Shaping an antibody interface against a VRR-NUC domain

A valine ends the target chain, offering a hydrophobic side chain in a site rich in arginines. The target is a VRR-NUC domain-containing protein from Thermodesulfobacteriota, possibly one domain of it, and the binder is an antibody Fv.

Target sequence: MKNQTPLESWEQEQFFRWVISNQIRIPELQLANGSMNGIRVSPSLRARLKGQGLRPGVPDIDLPVRRGECCGLRIEMKRKAGGTVSAEQKRFHELLRSQGYRVEVCRGWREAVAVVRDYLGV

Starting antibody: VH: QVQLQESGPGLVKPSQTLSLTCTVSGYSITNGYNWNWIRQHPGKGLEWIGYIYYSGSTYYNPSLKSRVTISRDTSKNQFSLKLSSVTAADTAVYYCARNQYGLGYWGQGTLVTVSS VL: DVVMTQSPLSLPVTLGQPASISCRSSQSLESPDDVALIEWFQQRPGQSPRLLIYGVSKRASGVPDRFSGSGSGTDFTLKISRVEAEDVGVYYCYQRTLDTSTFGQGTKLEIK

Computed backbone of the complex, before any changes:
């Protein structure tokens, strides 16, 4: 089935639907937030956002919650099939890990949910 | 480093309440994770009883829910199981366990026998 | 309610040979609204259960690389690439949702 794989943006939307549905019972999910890197904007707006600190390679999902030896969890969302981790993303992931973050690449929202549940211990 | 240890009476009479405590060292039970009770009947497999989330919310096996209470004493860093109206069918080894990246931390288990 | 069914229930294996244990759920663990997590445990005689695999396929800390997990949907598998004498015991699969959890009935692994 050609072109049946959902977009990364759709996968991220499904992940945040799960977050919103569960954030009362799992209060840490209220801290989960998404990167603006994948949003299509005009070139002039993108230049302004970069001037305000938007940075290529930042993972799509941030869960700034401490667990064990980790000071937070970062997730790079990918489509279930296709999509690669760019050189910019790999460098950023290495820097984050050096600072005590858990960094995961997830293919699809269900994998991201599993990673969050494992990280939080839920 | 993190240790869980079950304690409580090894013998309980039918119709009474089984009461067990899990003492946790090396981690505060209010700082994260699910804190679980699991049992194993003689000659049978494992059965999940329920957990208390670090925030205080509780979740129970539906087959036991009417008889189970899990609670905690945060000042002693303990969480507890009460199982009411016990019968011989509740004879088992009872374990406490913590969940992070799976149920990776288990107590040693304590045998509770329900007998007259 | 999700039922986890293991096969086989008894698994005699020749030392050094591979072993495979199947776990099947009564319904798909990939729901529209949530994800169930799969774990595998080893219980050696007289000991507490030990976590081997979490997240379907991830080895827990200190678990030898001869253990591997795989599967999706309703079908999950634990494999031991080369069985050693220390692997004797009972193996359990386990699924958990946010609300409830279920163990399989166990598979007893013995050396022939």

All structures here are computational predictions, and all outcomes are calculated from their interfaces rather than measured. H: and L: mark the antibody's heavy and light chains, target residues have no prefix, and numbering is sequential along each chain. Each candidate is built on and compared with the template, the best design so far.

1. What happens with Y to Q at position H:59 and N to K at position H:99? Computed binding goes down sharply. In the template, H:Y59 in CDR-H2 hydrogen bonds to R25, and H:N99 in CDR-H3 rests against G121. A long, positive lysine may fit poorly there, but the candidate cannot be placed reliably, so the cause is uncertain.

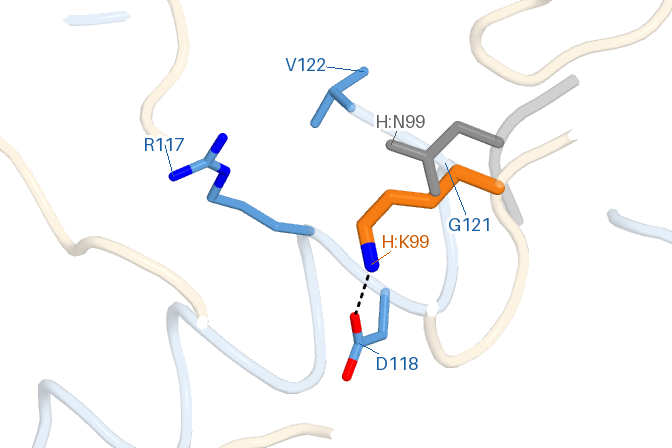
N to K at position H:99, with the old side chain gray, the new one orange, and target R117, D118, G121 and V122 blue. In every panel, a dashed line is a polar contact in that particular model; the discussion ignores those that don't recur across predictions.

2. How about Y to F at position H:33 and S to K at position L:31? Predicted affinity is about the same, and the template stays. Without its hydroxyl, the CDR-H1 ring loses a hydrogen bond to the G68 backbone but still lies against R67 and L120. In CDR-L1, L:31 bonds to R110 through its backbone, which lysine also provides.

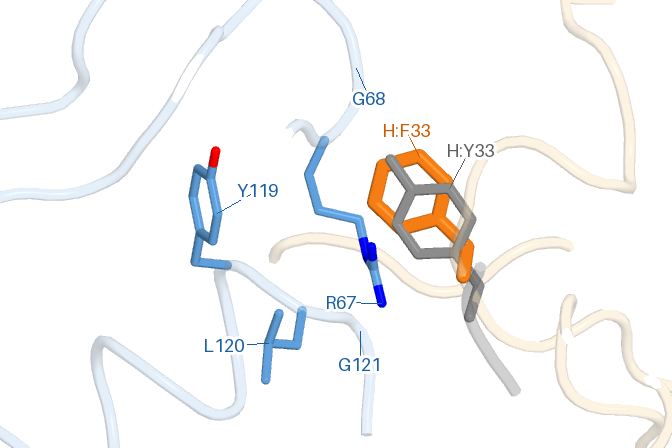
Y to F at position H:33, with target R67, G68 and L120.

3. What follows from Q to W at position H:100 and L to Y at position L:98? Predicted affinity is far lower. H:Q100 only grazes the target, whereas L:L98 in CDR-L3 nestles among R25, I26, R117 and V122. The larger rings may crowd the interface, though no dependable model of the complex emerges to show this.

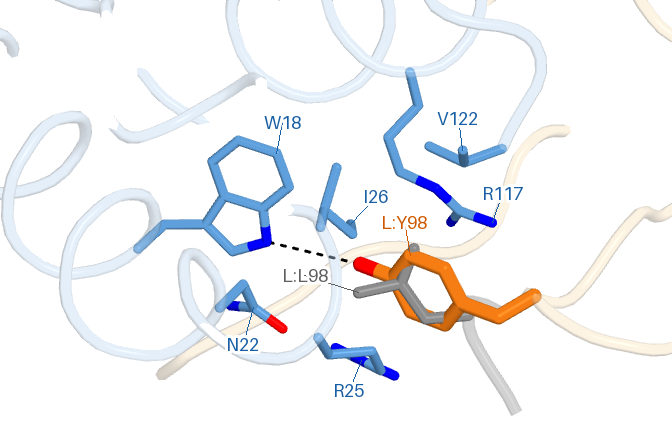
L to Y at position L:98, with target R25, I26, R117 and V122.

4. What do Y to M at position H:33 and N to S at position H:34 bring? Computed binding goes up, and this candidate becomes the template. H:M33 keeps contact with R67 and exchanges the G68 hydrogen bond for a backbone bond with L120. H:S34 gives up packing against V122 but preserves the bonding to G121, while H:Y53 gains a hydrogen bond to R67. Slimmer side chains may let CDR-H1 settle better, though neither substitution can take sole credit.

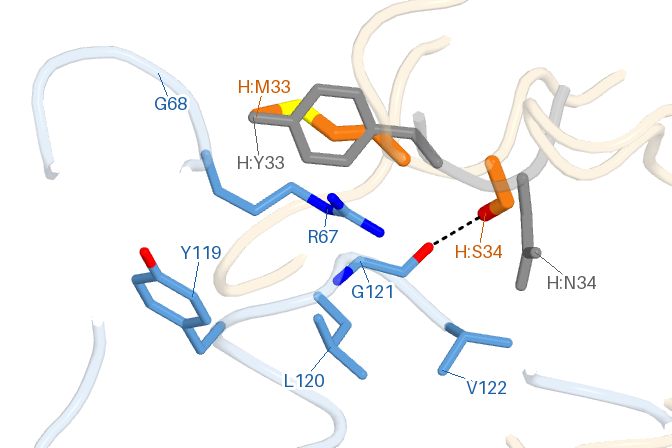
Y to M at position H:33 and N to S at position H:34, with target R67, L120 and G121.

5. Where do S to T at position H:55 and P to S at position L:32 lead? Predicted affinity is higher, and both are carried forward. In CDR-H2, H:T55 meets P27 where serine had no stable contact, plausibly because its added methyl suits the proline ring. L:32 skims W109 and R110 before and after, so its contacts explain little. Elsewhere, H:Y27 gains packing against G68.

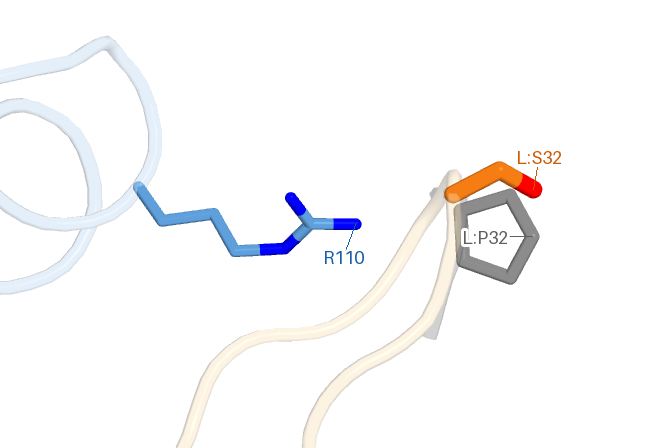
P to S at position L:32, with target R110.

6. What of Y to K at position H:101 and E to D at position L:30? Computed binding goes down. The CDR-H3 tyrosine lies against R102, D118 and Y119. Lysine keeps the backbone bond to D118 but covers less of this patch and brings a positive charge near R102, a likely penalty. Either acid at L:30 only brushes R110.

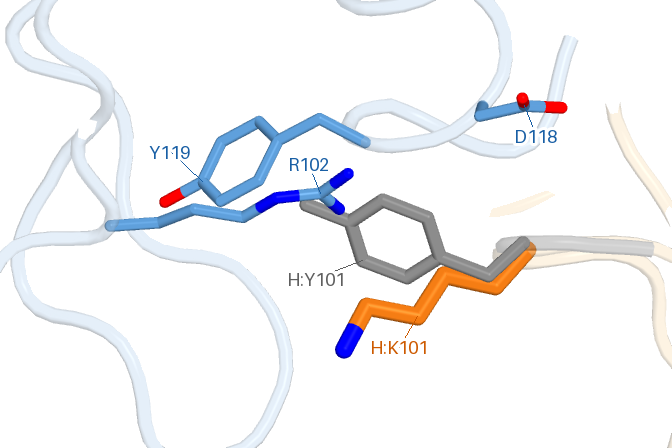
Y to K at position H:101, with target R102, D118 and Y119.

7. How do Y to F at position H:53 and Y to E at position H:59 fare? Predicted affinity is much lower. H:F53 still touches V122 but lacks the hydroxyl that bonded to E28 and R67. H:E59 replaces tyrosine's packing and hydrogen bond with a salt bridge to R25, which apparently cannot offset the losses.

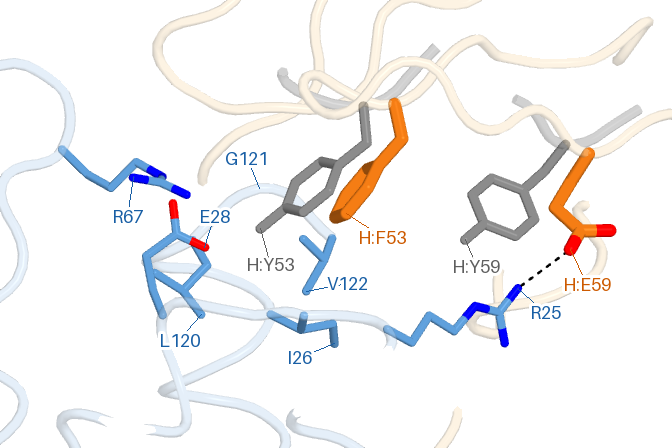
Y to F at position H:53 and Y to E at position H:59, with target R25, E28, R67 and V122.

8. What comes of Q to D at position H:100 and D to N at position L:34? Computed binding drops steeply. In this template, H:Q100 lies against Y119 and hydrogen bonds to its backbone. The shorter aspartate loses that hold and may be unwelcome near the acidic D118. L:34 loses its charge and its faint contact with R110 and R117, and CDR-H1 loses bonds to G68 and L120.

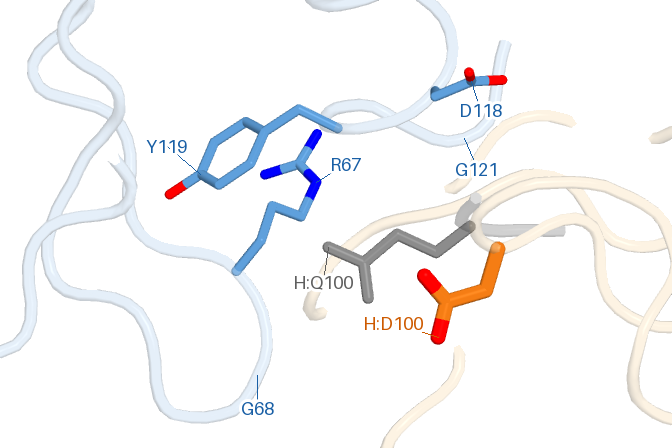
Q to D at position H:100, with target D118, Y119 and G121.

9. And Y to D at position H:54 with L to F at position L:98? The result is far lower predicted affinity. H:Y54 leans on E28 and hydrogen bonds to it, whereas aspartate sets one negative charge beside another. L:F98 keeps leucine's packing partners but loses the backbone bond to R25, and H:Y59 loses its bond to R25 too. Both repulsion and altered fit may contribute.

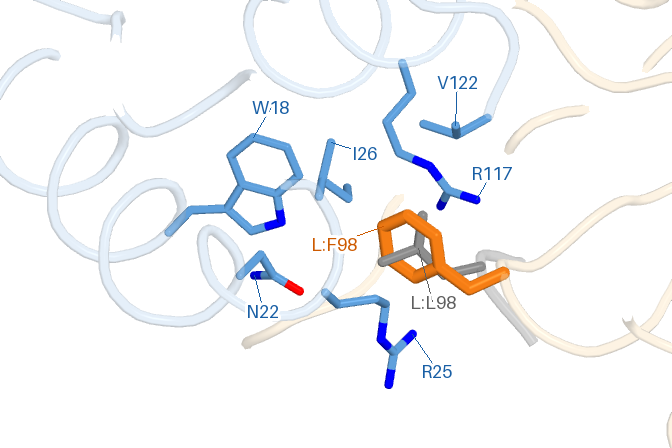
L to F at position L:98, with target R25, I26, R117 and V122.

10. What results from T to S at position H:55 and L to R at position L:98? Computed binding goes down a long way. Returning to serine removes the P27 contact. L:R98 merely grazes R25 and R117 and no longer sits against I26 and V122. A hydrophobic patch flanked by arginines is probably a poor home for another positive charge.

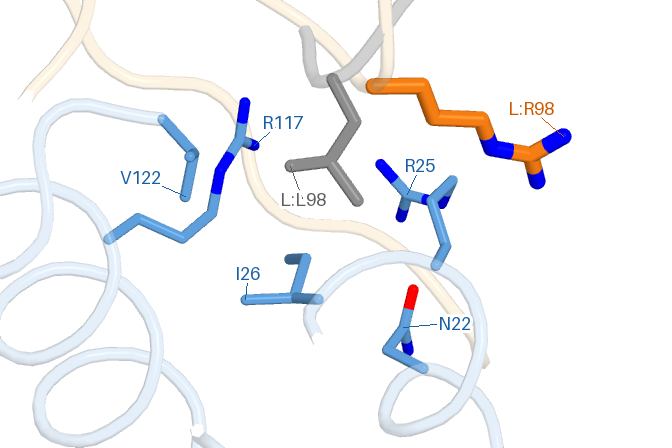
L to R at position L:98, with target R25, I26, R117 and V122.

11. Which way do Y to W at position H:53 and L to I at position L:37 take things? Predicted affinity ends up much lower. Tryptophan contacts R25, I26 and V122 but forfeits tyrosine's bonds to E28 and R67, and H:T55 leaves P27. In CDR-L1, L:I37 meets A114 and R117 as leucine does, so the heavy-chain substitution seems the likelier cause.

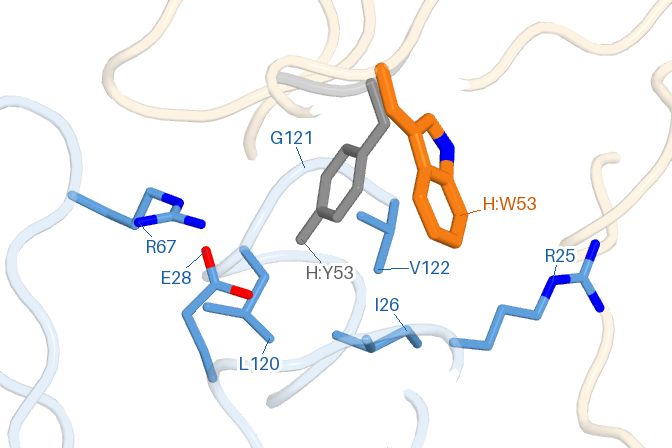
Y to W at position H:53, with target R25, I26, E28, R67 and V122.

12. What about G to L at position H:32 and S to D at position L:31? Computed binding falls heavily. In the template, H:G32 lightly touches R67, and the L:S31 backbone bonds to R110. Glycine may allow a loop shape that leucine cannot adopt, but without a trustworthy bound structure this remains a guess.

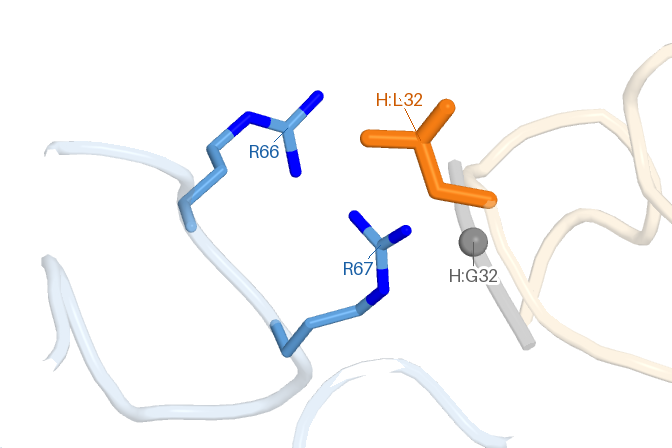
G to L at position H:32, with target R66 and R67.

13. How does the design respond to Y to L at position H:51 and S to R at position L:31? Predicted affinity is lower. H:Y51 has only glancing contact with R25 and V122, and leucine has none that persists. H:Y53 also loses its bond to E28, suggesting that H:Y51 supports its neighbours. L:R31 retains the backbone bond to R110.

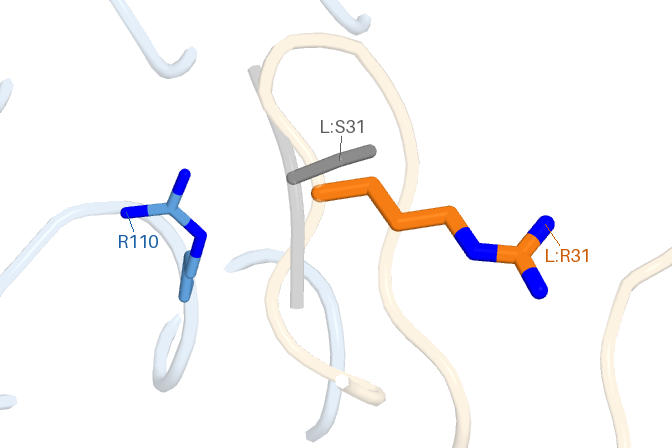
S to R at position L:31, with target R110.

14. What if Y to R at position H:59 accompanies S to R at position L:31? Computed binding is essentially unchanged, so the template is kept. H:R59 trades packing and hydrogen bonding with R25 for a close like charge, while L:R31 again keeps its backbone bond and L:E30 gains contact with R110. The contacts do not readily explain this tolerance. The result does hint that H:L51 caused the previous decline.

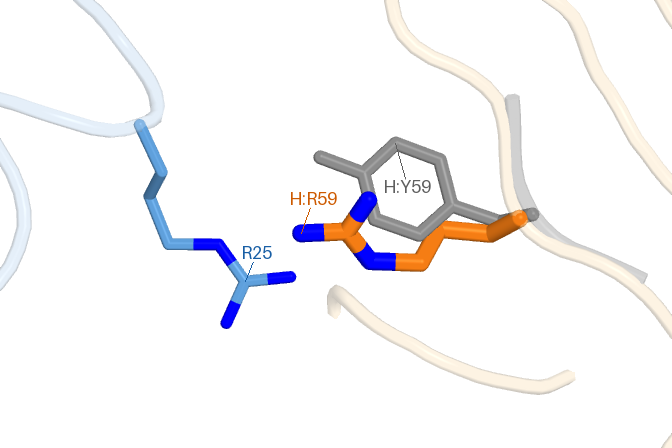
Y to R at position H:59, with target R25.

15. What is the effect of Y to L at position H:53 and Y to G at position H:101? Predicted affinity is lower by a wide margin. H:L53 reaches V122 but cannot reproduce the bonds to E28 and R67. H:G101 still bonds to D118 through its backbone, but has no ring to cover R102, D118 and Y119. Both losses probably matter.

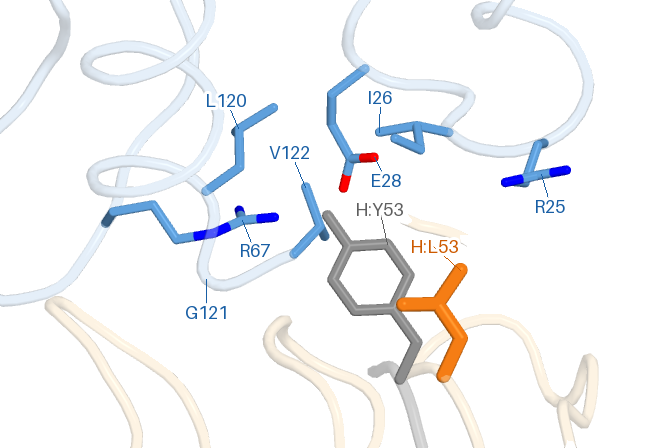
Y to L at position H:53, with target E28, R67 and V122.

16. Where do S to F at position H:34 and G to R at position H:102 leave the design? Computed binding goes far down. H:S34 bonds to the G121 backbone, and H:G102 in CDR-H3 just reaches D118. Large side chains may not fit these spots, although the candidate's placement is too uncertain to tell.

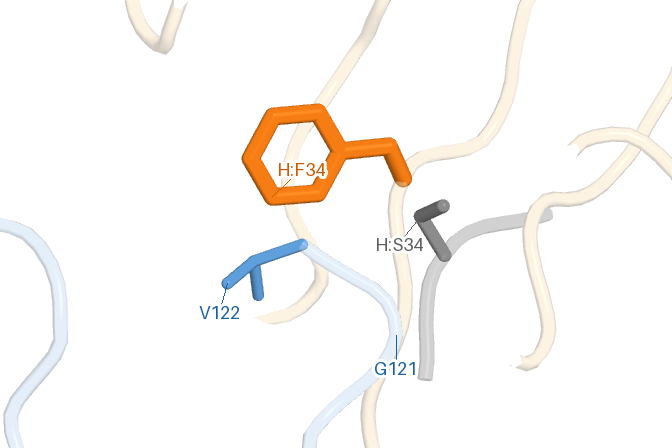
S to F at position H:34, with target G121 and V122.

17. What happens with N to G at position H:31 and L to M at position L:37? Predicted affinity is higher, and both enter the template. H:31 remains at the fringe of R66 and R67, L:M37 rests on A114 and R117 as leucine did, and H:Q100 gains packing against G121. Added flexibility may ease the fit, but such similar contacts leave the reason open.

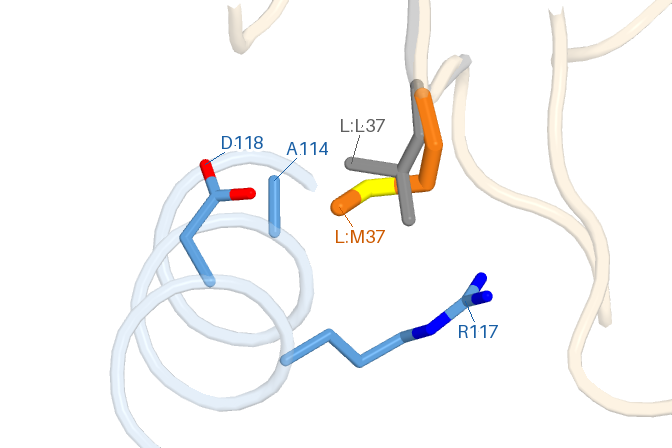
L to M at position L:37, with target A114, R117 and D118.

That candidate is the best overall, with a confidently modelled interface and far higher predicted affinity than the start. It carries H:G31, H:M33, H:S34, H:T55, L:S32 and L:M37.

Final antibody: VH: QVQLQESGPGLVKPSQTLSLTCTVSGYSITGGMSWNWIRQHPGKGLEWIGYIYYTGSTYYNPSLKSRVTISRDTSKNQFSLKLSSVTAADTAVYYCARNQYGLGYWGQGTLVTVSS VL: DVVMTQSPLSLPVTLGQPASISCRSSQSLESSDDVAMIEWFQQRPGQSPRLLIYGVSKRASGVPDRFSGSGSGTDFTLKISRVEAEDVGVYYCYQRTLDTSTFGQGTKLEIK

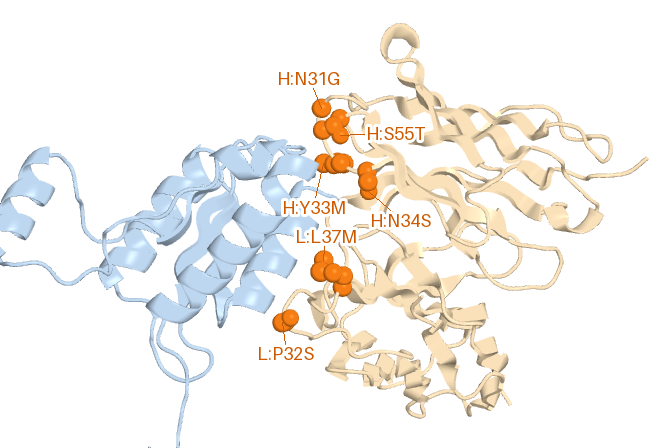
The final complex, with the target pale blue, the binder pale orange, and side chains that differ from the start as orange spheres.

So what does this target want from a binder? Along its terminal stretch, the predictions favor hydrogen bonds to the backbone, supplied by a flexible H:M33 at L120, a small H:S34 at G121 and the long amide of H:Q100 at Y119. They favor tyrosine at H:53 to link E28 and R67, at H:54 to meet E28, and at H:101 to cover R102, D118 and Y119. They also favor modest nonpolar surfaces, with H:T55 on P27, L:M37 on A114 and R117, and L:L98 beside I26 and V122. The salt bridges from L:R96 to D118 and from L:D99 to R25 are retained but untested, while L:31 and H:59 tolerate some variation.

Because substitutions come in pairs, these individual preferences are inferences. On balance, the predictions favor avoiding bulk at H:32, H:34 and H:102, rings or positive charge at L:98, an acid facing E28, lysine facing R102, and replacements for H:Y53 that keep some packing but surrender its hydrogen bonds.